Mutating a nanobody against the Campylobacterota toxin RelE

A tyrosine on the C-terminal helix of the addiction module toxin RelE, from Campylobacterota, sits at the centre of this site, with all three CDRs of the starting nanobody gathered around it.

Target: MKILYSGTFKKSAKKLSKHYKSFKKDLNLFITSLNDNPNQGTKLAQGLYKVRIKNSDNNKGKSAGYRIITYSIIEDEIFLVDIYSKSEMENISDVAIDMIVYEYKKG

Starting nanobody: QVQLVESGGGLVQPGRSLRLSCAASGYTLSNYIVAWYRQAPGKQRELVASIFRDGSTDYADSVKGRFTISRDNGKNTVYLQMNSLKPEDTAVYYCNVITSDYWGQGTQVTVSS

Structure prediction before any mutation:
């Protein structure tokens, strides 16, 4: 399984890793799980999924874990579009997803 | 069910022009990035031109200056104007929204003397 990361994902992950001690561990568990279950979560469109992962630092009531947007159209390849905490934003916009996927498809 | 239908292909001589159309039902195309792709026999499908929500455009290097993508929001249609056609432009041309991997039949463009 080849895993690719958008520039936006890398920036968002860097911010989250500064905010949450458990972030790298929680993300690594998800990344490892992709080898066995590449199309996890709720389907948003063909190849696009929204995956909920646990935030192990989160003891604050309804502050939900992270959301990851994944895109998979090529056999054995997954593109990580973006990641966010629900406490940071409700949803990523369709426009933002489209721009990130465009850059991926352009090469 | 969403459908995108390509039309306007044909057989033309080198140096001539064609205009392709991409008509949609079930989508409002101005809400998406819409792109034209092409696939020659034995080759992978490649992205050739894109139009963004704000009307801005982008092109593959091989077609810059010769091809123009445009959108008519009133007709919910995207066009590809192909000028100065070359034999290497011979392919089946497809349109799609950028995140979809559902493909129609496309429209054949053949550039030959």
């Amino acid at each position: 399984m080849k895993i690719l990361y958008s520039g936006t994902f890398k920036k968002s992950a860097k911010k989250l890793s500064k905010h949450y001690k458990s972030f790298k561990k929680d993300l690594n568990l998800f990344i490892t799980s992709l080898n066995d279950n590449p199309n996890q979560g709720t389907k948003l469109a063909q190849g696009l999924y929204k995956v909920r992962i646990k935030n192990s630092d989160n003891n604050k009531g309804k502050s939900a874990g992270y959301r990851i947007i994944t895109y998979s159209i090529i056999e054995d390849e997954i593109f990580l579009v973006d990641i966010y905490s629900k406490s940071e934003m409700e949803n990523i916009s369709d426009v933002a997803i489209d721009m990130i996927v465009y850059e991926y498809k352009k090469g | 069910q969403v459908q995108l239908v390509e039309s306007g292909g044909g057989l033309v001589q080198p140096g001539r022009s064609l205009r392709l159309s991409c008509a949609a039902s079930g989508y409002t195309l101005s809400n998406y990035i819409v792109a034209w792709y092409r696939q020659a026999p034995g080759k992978q499908r490649e992205l050739v031109a894109s139009i963004f929500r704000d009307g801005s455009t982008d092109y593959a290097d091989s077609v810059k200056g010769r091809f123009t993508i445009s959108r008519d929001n009133g007709k919910n249609t995207v066009y590809l104007q192909m000028n100065s056609l070359k034999p290497e432009d011979t392919a089946v041309y497809y349109c799609n929204v950028i995140t979809s991997d559902y493909w129609g039949q496309g429209t054949q463009v053949t550039v030959s003397s």

All structures are computed, and every effect comes from comparing predicted interfaces rather than from measurement. Numbering is sequential along each chain, with no antibody scheme. Both chains have a Tyr102, and the target's is the helix tyrosine. Mutations are always in the nanobody, and each candidate is made from and compared with the best design so far, called the template.

Candidate 1. I33N/I98L/D101S is a far poorer predicted binder, with no reliable pose. In the template, Ile33 (CDR1) and Ile98 (CDR3) both pack against target Asp98 and Tyr102, while Asp101 (CDR3) touches target Ile73. Polar asparagine may suit that packing badly, but the three effects cannot be separated.

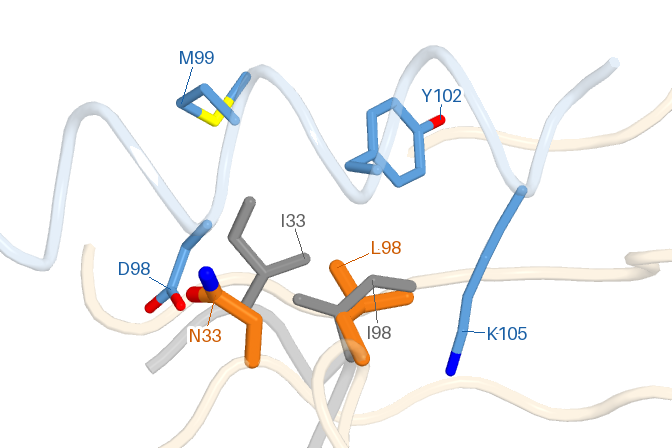
I98L and I33N near target Asp98, Met99, Tyr102 and Lys105, with old side chains gray, new ones orange and target residues blue. Each close-up shows one of several predicted models, with close polar atoms joined by dashes; the description keeps to bonds found in a majority of the models.

Candidate 2. S100F is predicted to bind much more weakly. Ser100 in CDR3 makes a backbone hydrogen bond to target Lys105. Phenylalanine has the same backbone atoms, yet no dependable pose emerges, so its bulk may disturb the loop.

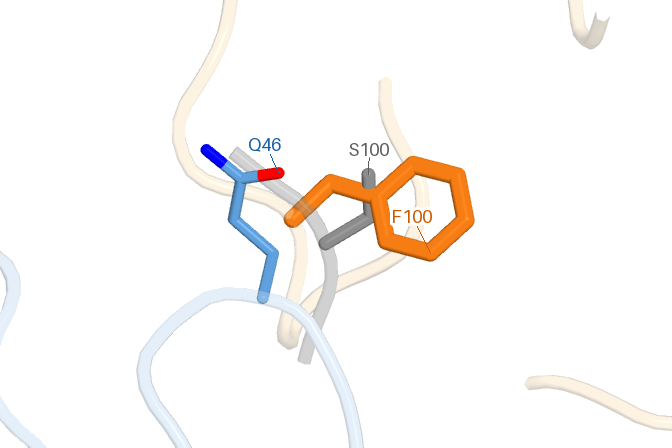
S100F beside target Gln46.

Candidate 3. Y102T is far inferior by the score. The nanobody's Tyr102, at the end of CDR3, rests on target Gln46, and with the shorter threonine the docking becomes uncertain. This template may depend on the ring's support.

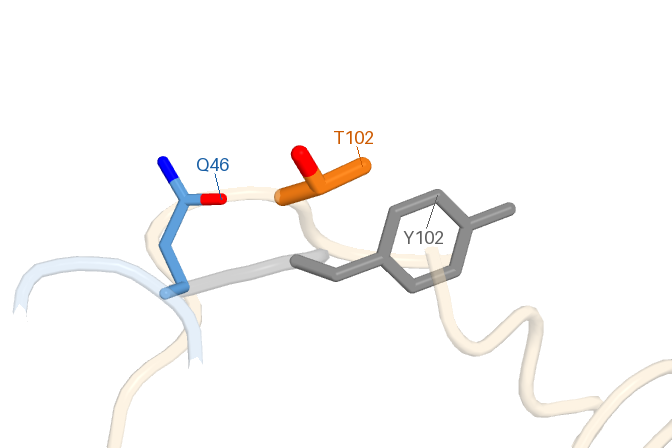
Y102T beside target Gln46.

Candidate 4. With F52M, the nanobody is expected to be a much weaker binder. Phe52 in CDR2 lies against target Met99 and Tyr102. Methionine is also hydrophobic but gives no trustworthy pose, suggesting that a flat, rigid ring matters here.

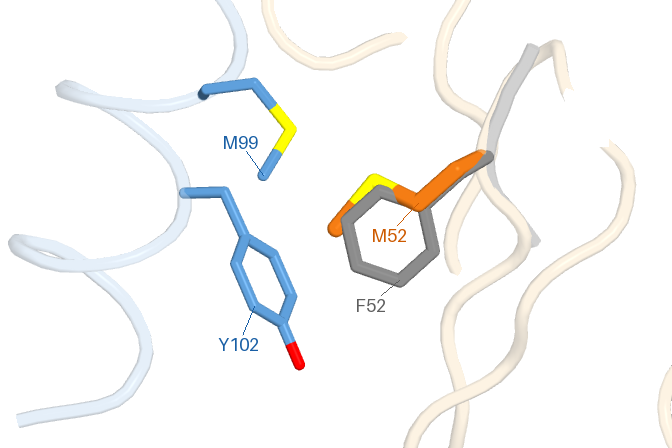
F52M, overlaid on the template's pose, with target Met99 and Tyr102.

Candidate 5. R53G/D58F/T99I is a much poorer predicted binder and cannot be placed with confidence. In CDR2, it removes Arg53, which packs on target Val95, and Asp58, which hydrogen-bonds to target Tyr102 and forms a salt bridge with target Lys106. It also replaces CDR3's Thr99, which contacts target Tyr71, Asp98 and Val101. Losing Asp58's polar bonds is a plausible but unisolated cause.

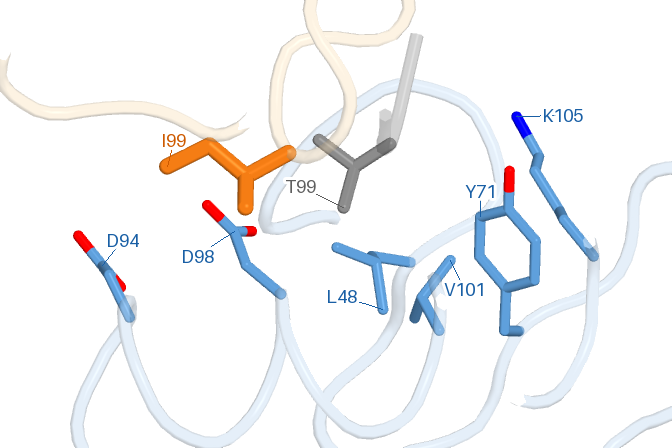
T99I, overlaid on the template's pose, with target Leu48, Tyr71, Asp94, Asp98, Val101 and Lys105.

Candidate 6. Y32L/F52H is predicted to bind far more weakly, and its position is unresolved. Tyr32 in CDR1 only grazes target Asp98, so suspicion falls more on histidine, a smaller, more polar ring than Phe52 offers to target Met99 and Tyr102.

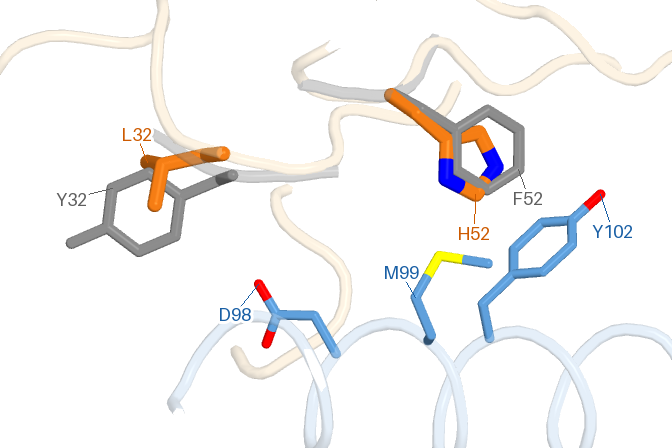
F52H and Y32L, overlaid on the template's pose, with target Asp98, Met99 and Tyr102.

Candidate 7. By the score, F52Y/I98L is greatly inferior. Both mutations are conservative, adding a hydroxyl and moving a methyl branch, but both residues border target Tyr102. With no credible pose, either could be responsible.

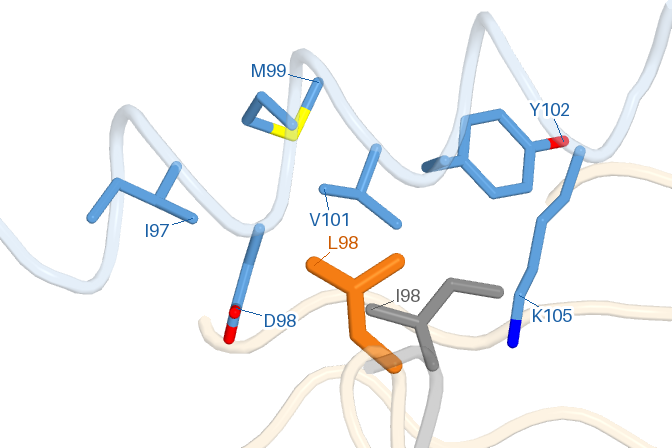
I98L, overlaid on the template's pose, with target Ile97, Asp98, Met99, Val101, Tyr102 and Lys105.

Candidate 8. I98L alone is expected to be a far weaker binder, again without a settled pose. Ile98 packs on target Asp98, Tyr102 and Lys105, and its backbone hydrogen-bonds to that lysine. Leucine is the same size, so isoleucine's beta-branched shape probably matters. This mutation could by itself account for candidates 1 and 7.

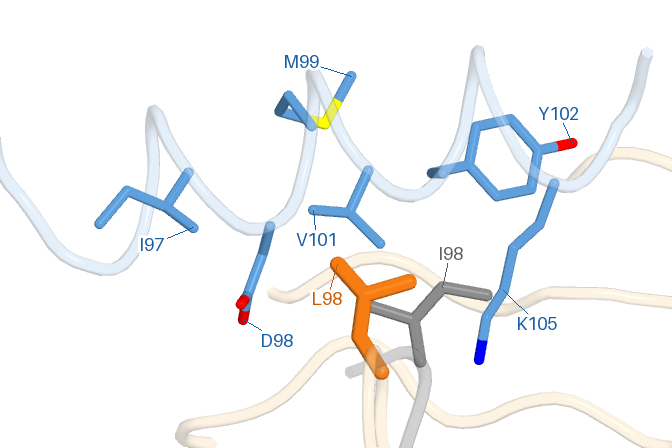
I98L alone, overlaid on the template's pose, with target Ile97, Asp98, Met99, Val101, Tyr102 and Lys105.

Candidate 9. F52H/Y102K is a poorer predicted binder. It replaces the rings that contact target Met99, Tyr102 and Gln46, and no reliable pose results. The contacts do not explain why the drop is milder than in candidate 6, which also carries F52H.

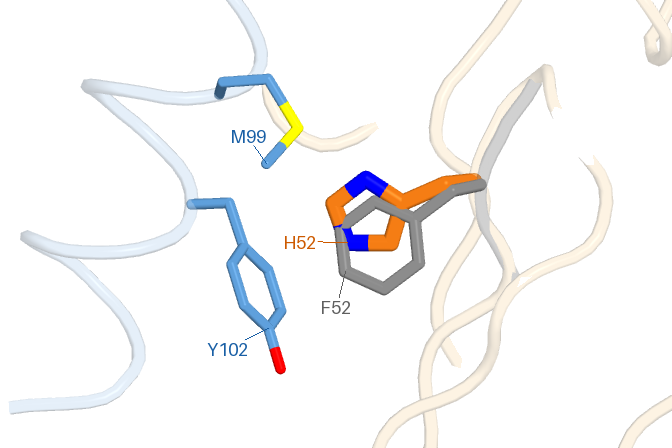
F52H, overlaid on the template's pose, with target Met99 and Tyr102.

Candidate 10. F52Y/I98L/D101Q is far inferior by the score, and its docking is uncertain. Swapping Asp101 for neutral glutamine beside target Ile73 does not rescue candidate 7. With I98L present, this says little about position 101.

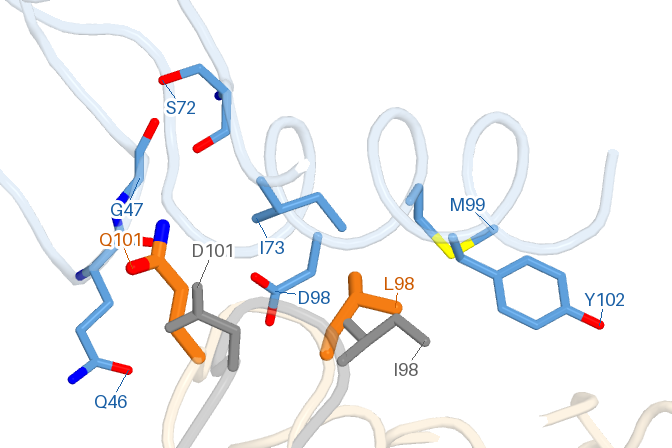
I98L and D101Q, overlaid on the template's pose, with target Gln46, Gly47, Ser72, Ile73, Asp98, Met99 and Tyr102.

Candidate 11. D101I is predicted to bind more tightly and becomes the template. Where aspartate touched target Ile73, isoleucine packs on target Gln46 and Tyr71. A hydrophobic side chain probably suits this uncharged patch better than a carboxylate, which is costly to strip of water.

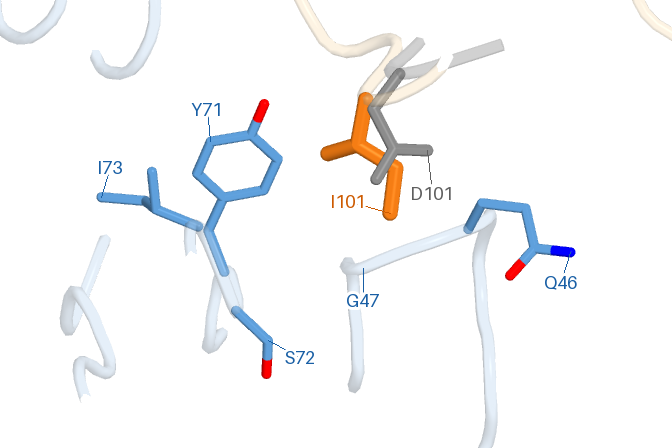
D101I with target Gln46, Gly47, Tyr71, Ser72 and Ile73.

Candidate 12. Y32L/S50Q is a much poorer predicted binder than the new template and has no dependable pose. Ser50 in CDR2 sits against target Tyr102, where glutamine may be too long. Tyr32 hardly reaches target Asp98, but it could support CDR1, so neither mutation is cleared.

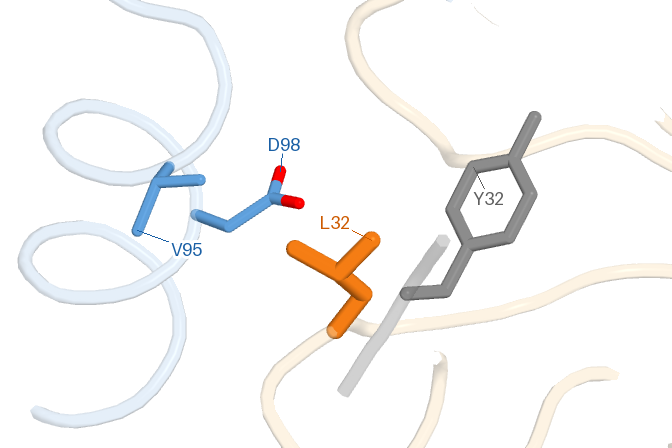
Y32L near target Val95 and Asp98.

Candidate 13. I98L, now alongside Ile101, is expected to be a much weaker binder. The pose that sets Ile98 against target Asp98, Tyr102 and Lys105 is again lost, which strengthens the case for a shape requirement.

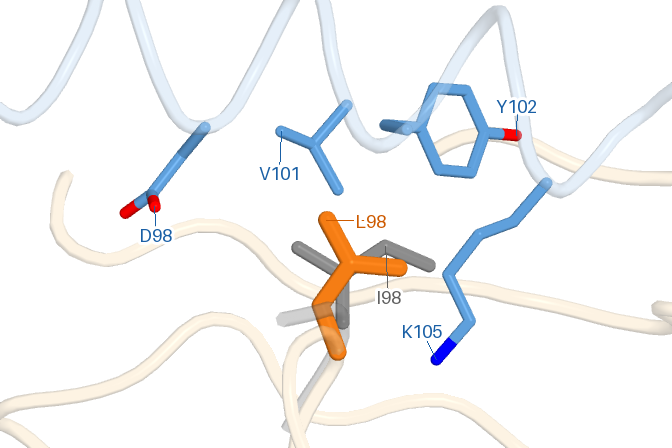
I98L with target Asp98, Val101, Tyr102 and Lys105.

Candidate 14. T99N is inferior by the score. Asparagine keeps the backbone hydrogen bond to target Tyr71 and the contact with target Leu48. It gains a hydrogen bond to target Asp98 but gives up threonine's packing on that residue and target Val101. The new bond apparently does not repay the lost packing.

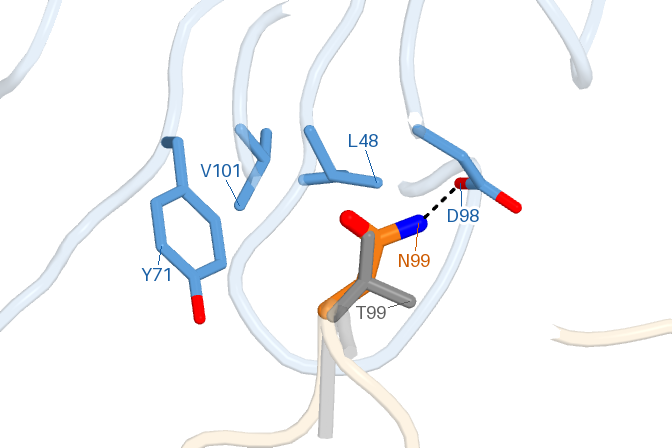
T99N with target Leu48, Tyr71, Asp98 and Val101.

Candidate 15. S50G/S100A is a better predicted binder, and both mutations enter the template. Gly50 only brushes target Tyr102, while Ala100 keeps the backbone bond to target Lys105 and adds one to target Tyr71. The nanobody's Leu47, Asp58 and Ile101 gain packing on target Lys106, Tyr102 and Gly47 respectively, while its Arg53 and Thr99 stop packing on target Asp98. Smaller side chains may let the nanobody reseat, though neither mutation is tested alone.

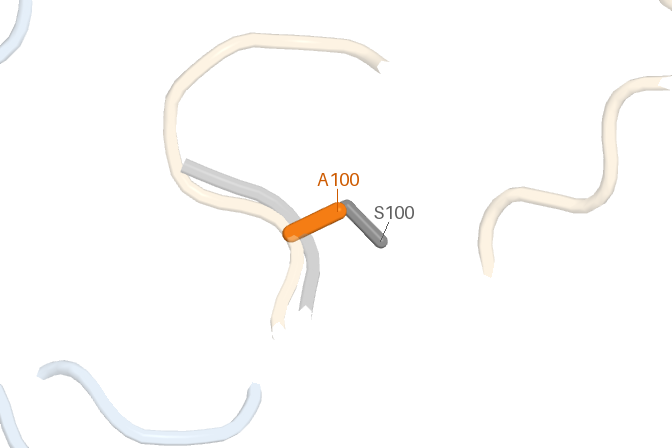
S100A, with no target residue close enough to be drawn.

Candidate 16. I33L leaves predicted binding about the same and is not kept. Leucine holds target Asp98 and Tyr102 but loses target Met99. The nanobody's Arg53 picks up target Asp94 as its Leu47 leaves target Lys106, so gains and losses seem to cancel.

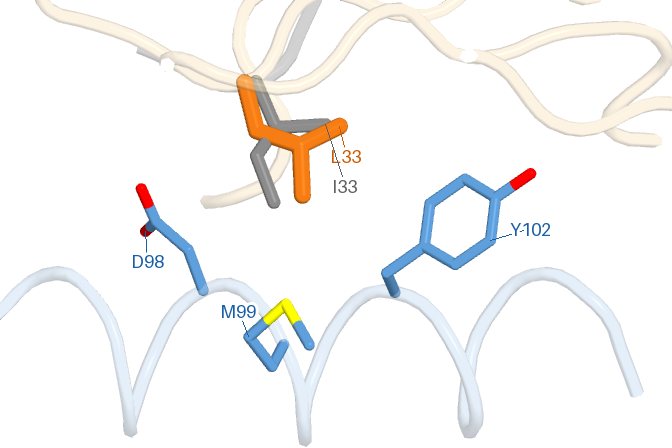
I33L with target Asp98, Met99 and Tyr102.

Candidate 17. I33L/T99I/Y102T is expected to be a stronger binder and becomes the template. Leu33 packs as in candidate 16, and Ile99 keeps threonine's backbone bond to target Tyr71 and its packing on target Val101. Thr102 makes no lasting contact. Also lost are Ala100's bond to target Tyr71, Leu47's contact with target Lys106 and Ile101's with target Gly47.

The contacts do not explain the gain. I33L alone was neutral, so a more hydrophobic residue 99 is a reasonable but unproven cause. Y102T, so costly in candidate 3, is tolerated here, perhaps because Ile101 now covers target Gln46.

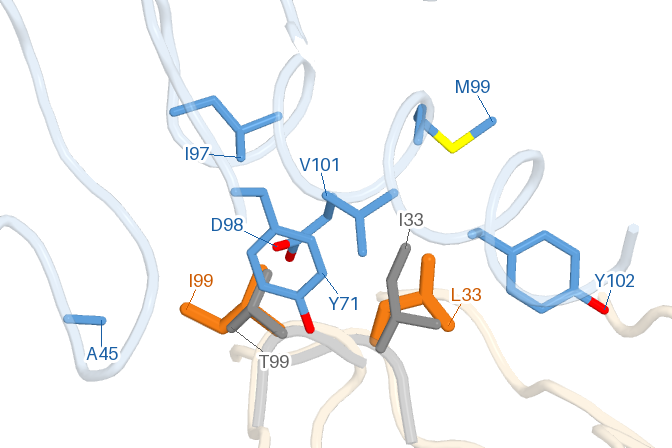
T99I and I33L with target Ala45, Tyr71, Ile97, Asp98, Met99, Val101 and Tyr102.

The best design overall carries I33L/S50G/T99I/S100A/D101I/Y102T. It is a far better predicted binder than the start, and its interface is modelled with confidence.

Final nanobody: QVQLVESGGGLVQPGRSLRLSCAASGYTLSNYLVAWYRQAPGKQRELVAGIFRDGSTDYADSVKGRFTISRDNGKNTVYLQMNSLKPEDTAVYYCNVIIAITWGQGTQVTVSS

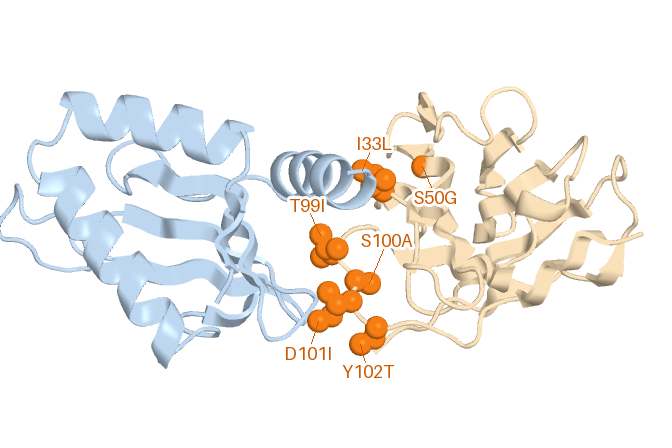
The final complex, with the target pale blue, the nanobody pale orange and the mutated side chains as orange spheres.

The predictions favor a close hydrophobic fit around target Tyr102: isoleucine at nanobody position 98, phenylalanine at 52, and leucine or isoleucine at 33, with framework Leu47 and Tyr37 packing on target Lys105. In the final model, CDR2 supplies the charge pairs, Arg53 with target Asp98 and Asp58 with target Lys106, and Asp58 also hydrogen-bonds to target Tyr102.

In CDR3, they favor keeping the backbone bonds to target Tyr71 and Lys105, with a beta-branched residue at 99 against target Val101 and isoleucine at 101 against target Gln46, Tyr71 and Ile73. Small residues are favored at nanobody positions 50 and 100, on evidence that comes partly from paired mutations.

They argue against leucine at nanobody position 98, methionine at 52, asparagine at 99, phenylalanine at 100 and the original aspartate at 101. The nanobody's own Tyr102 looks dispensable only in combination with the other mutations.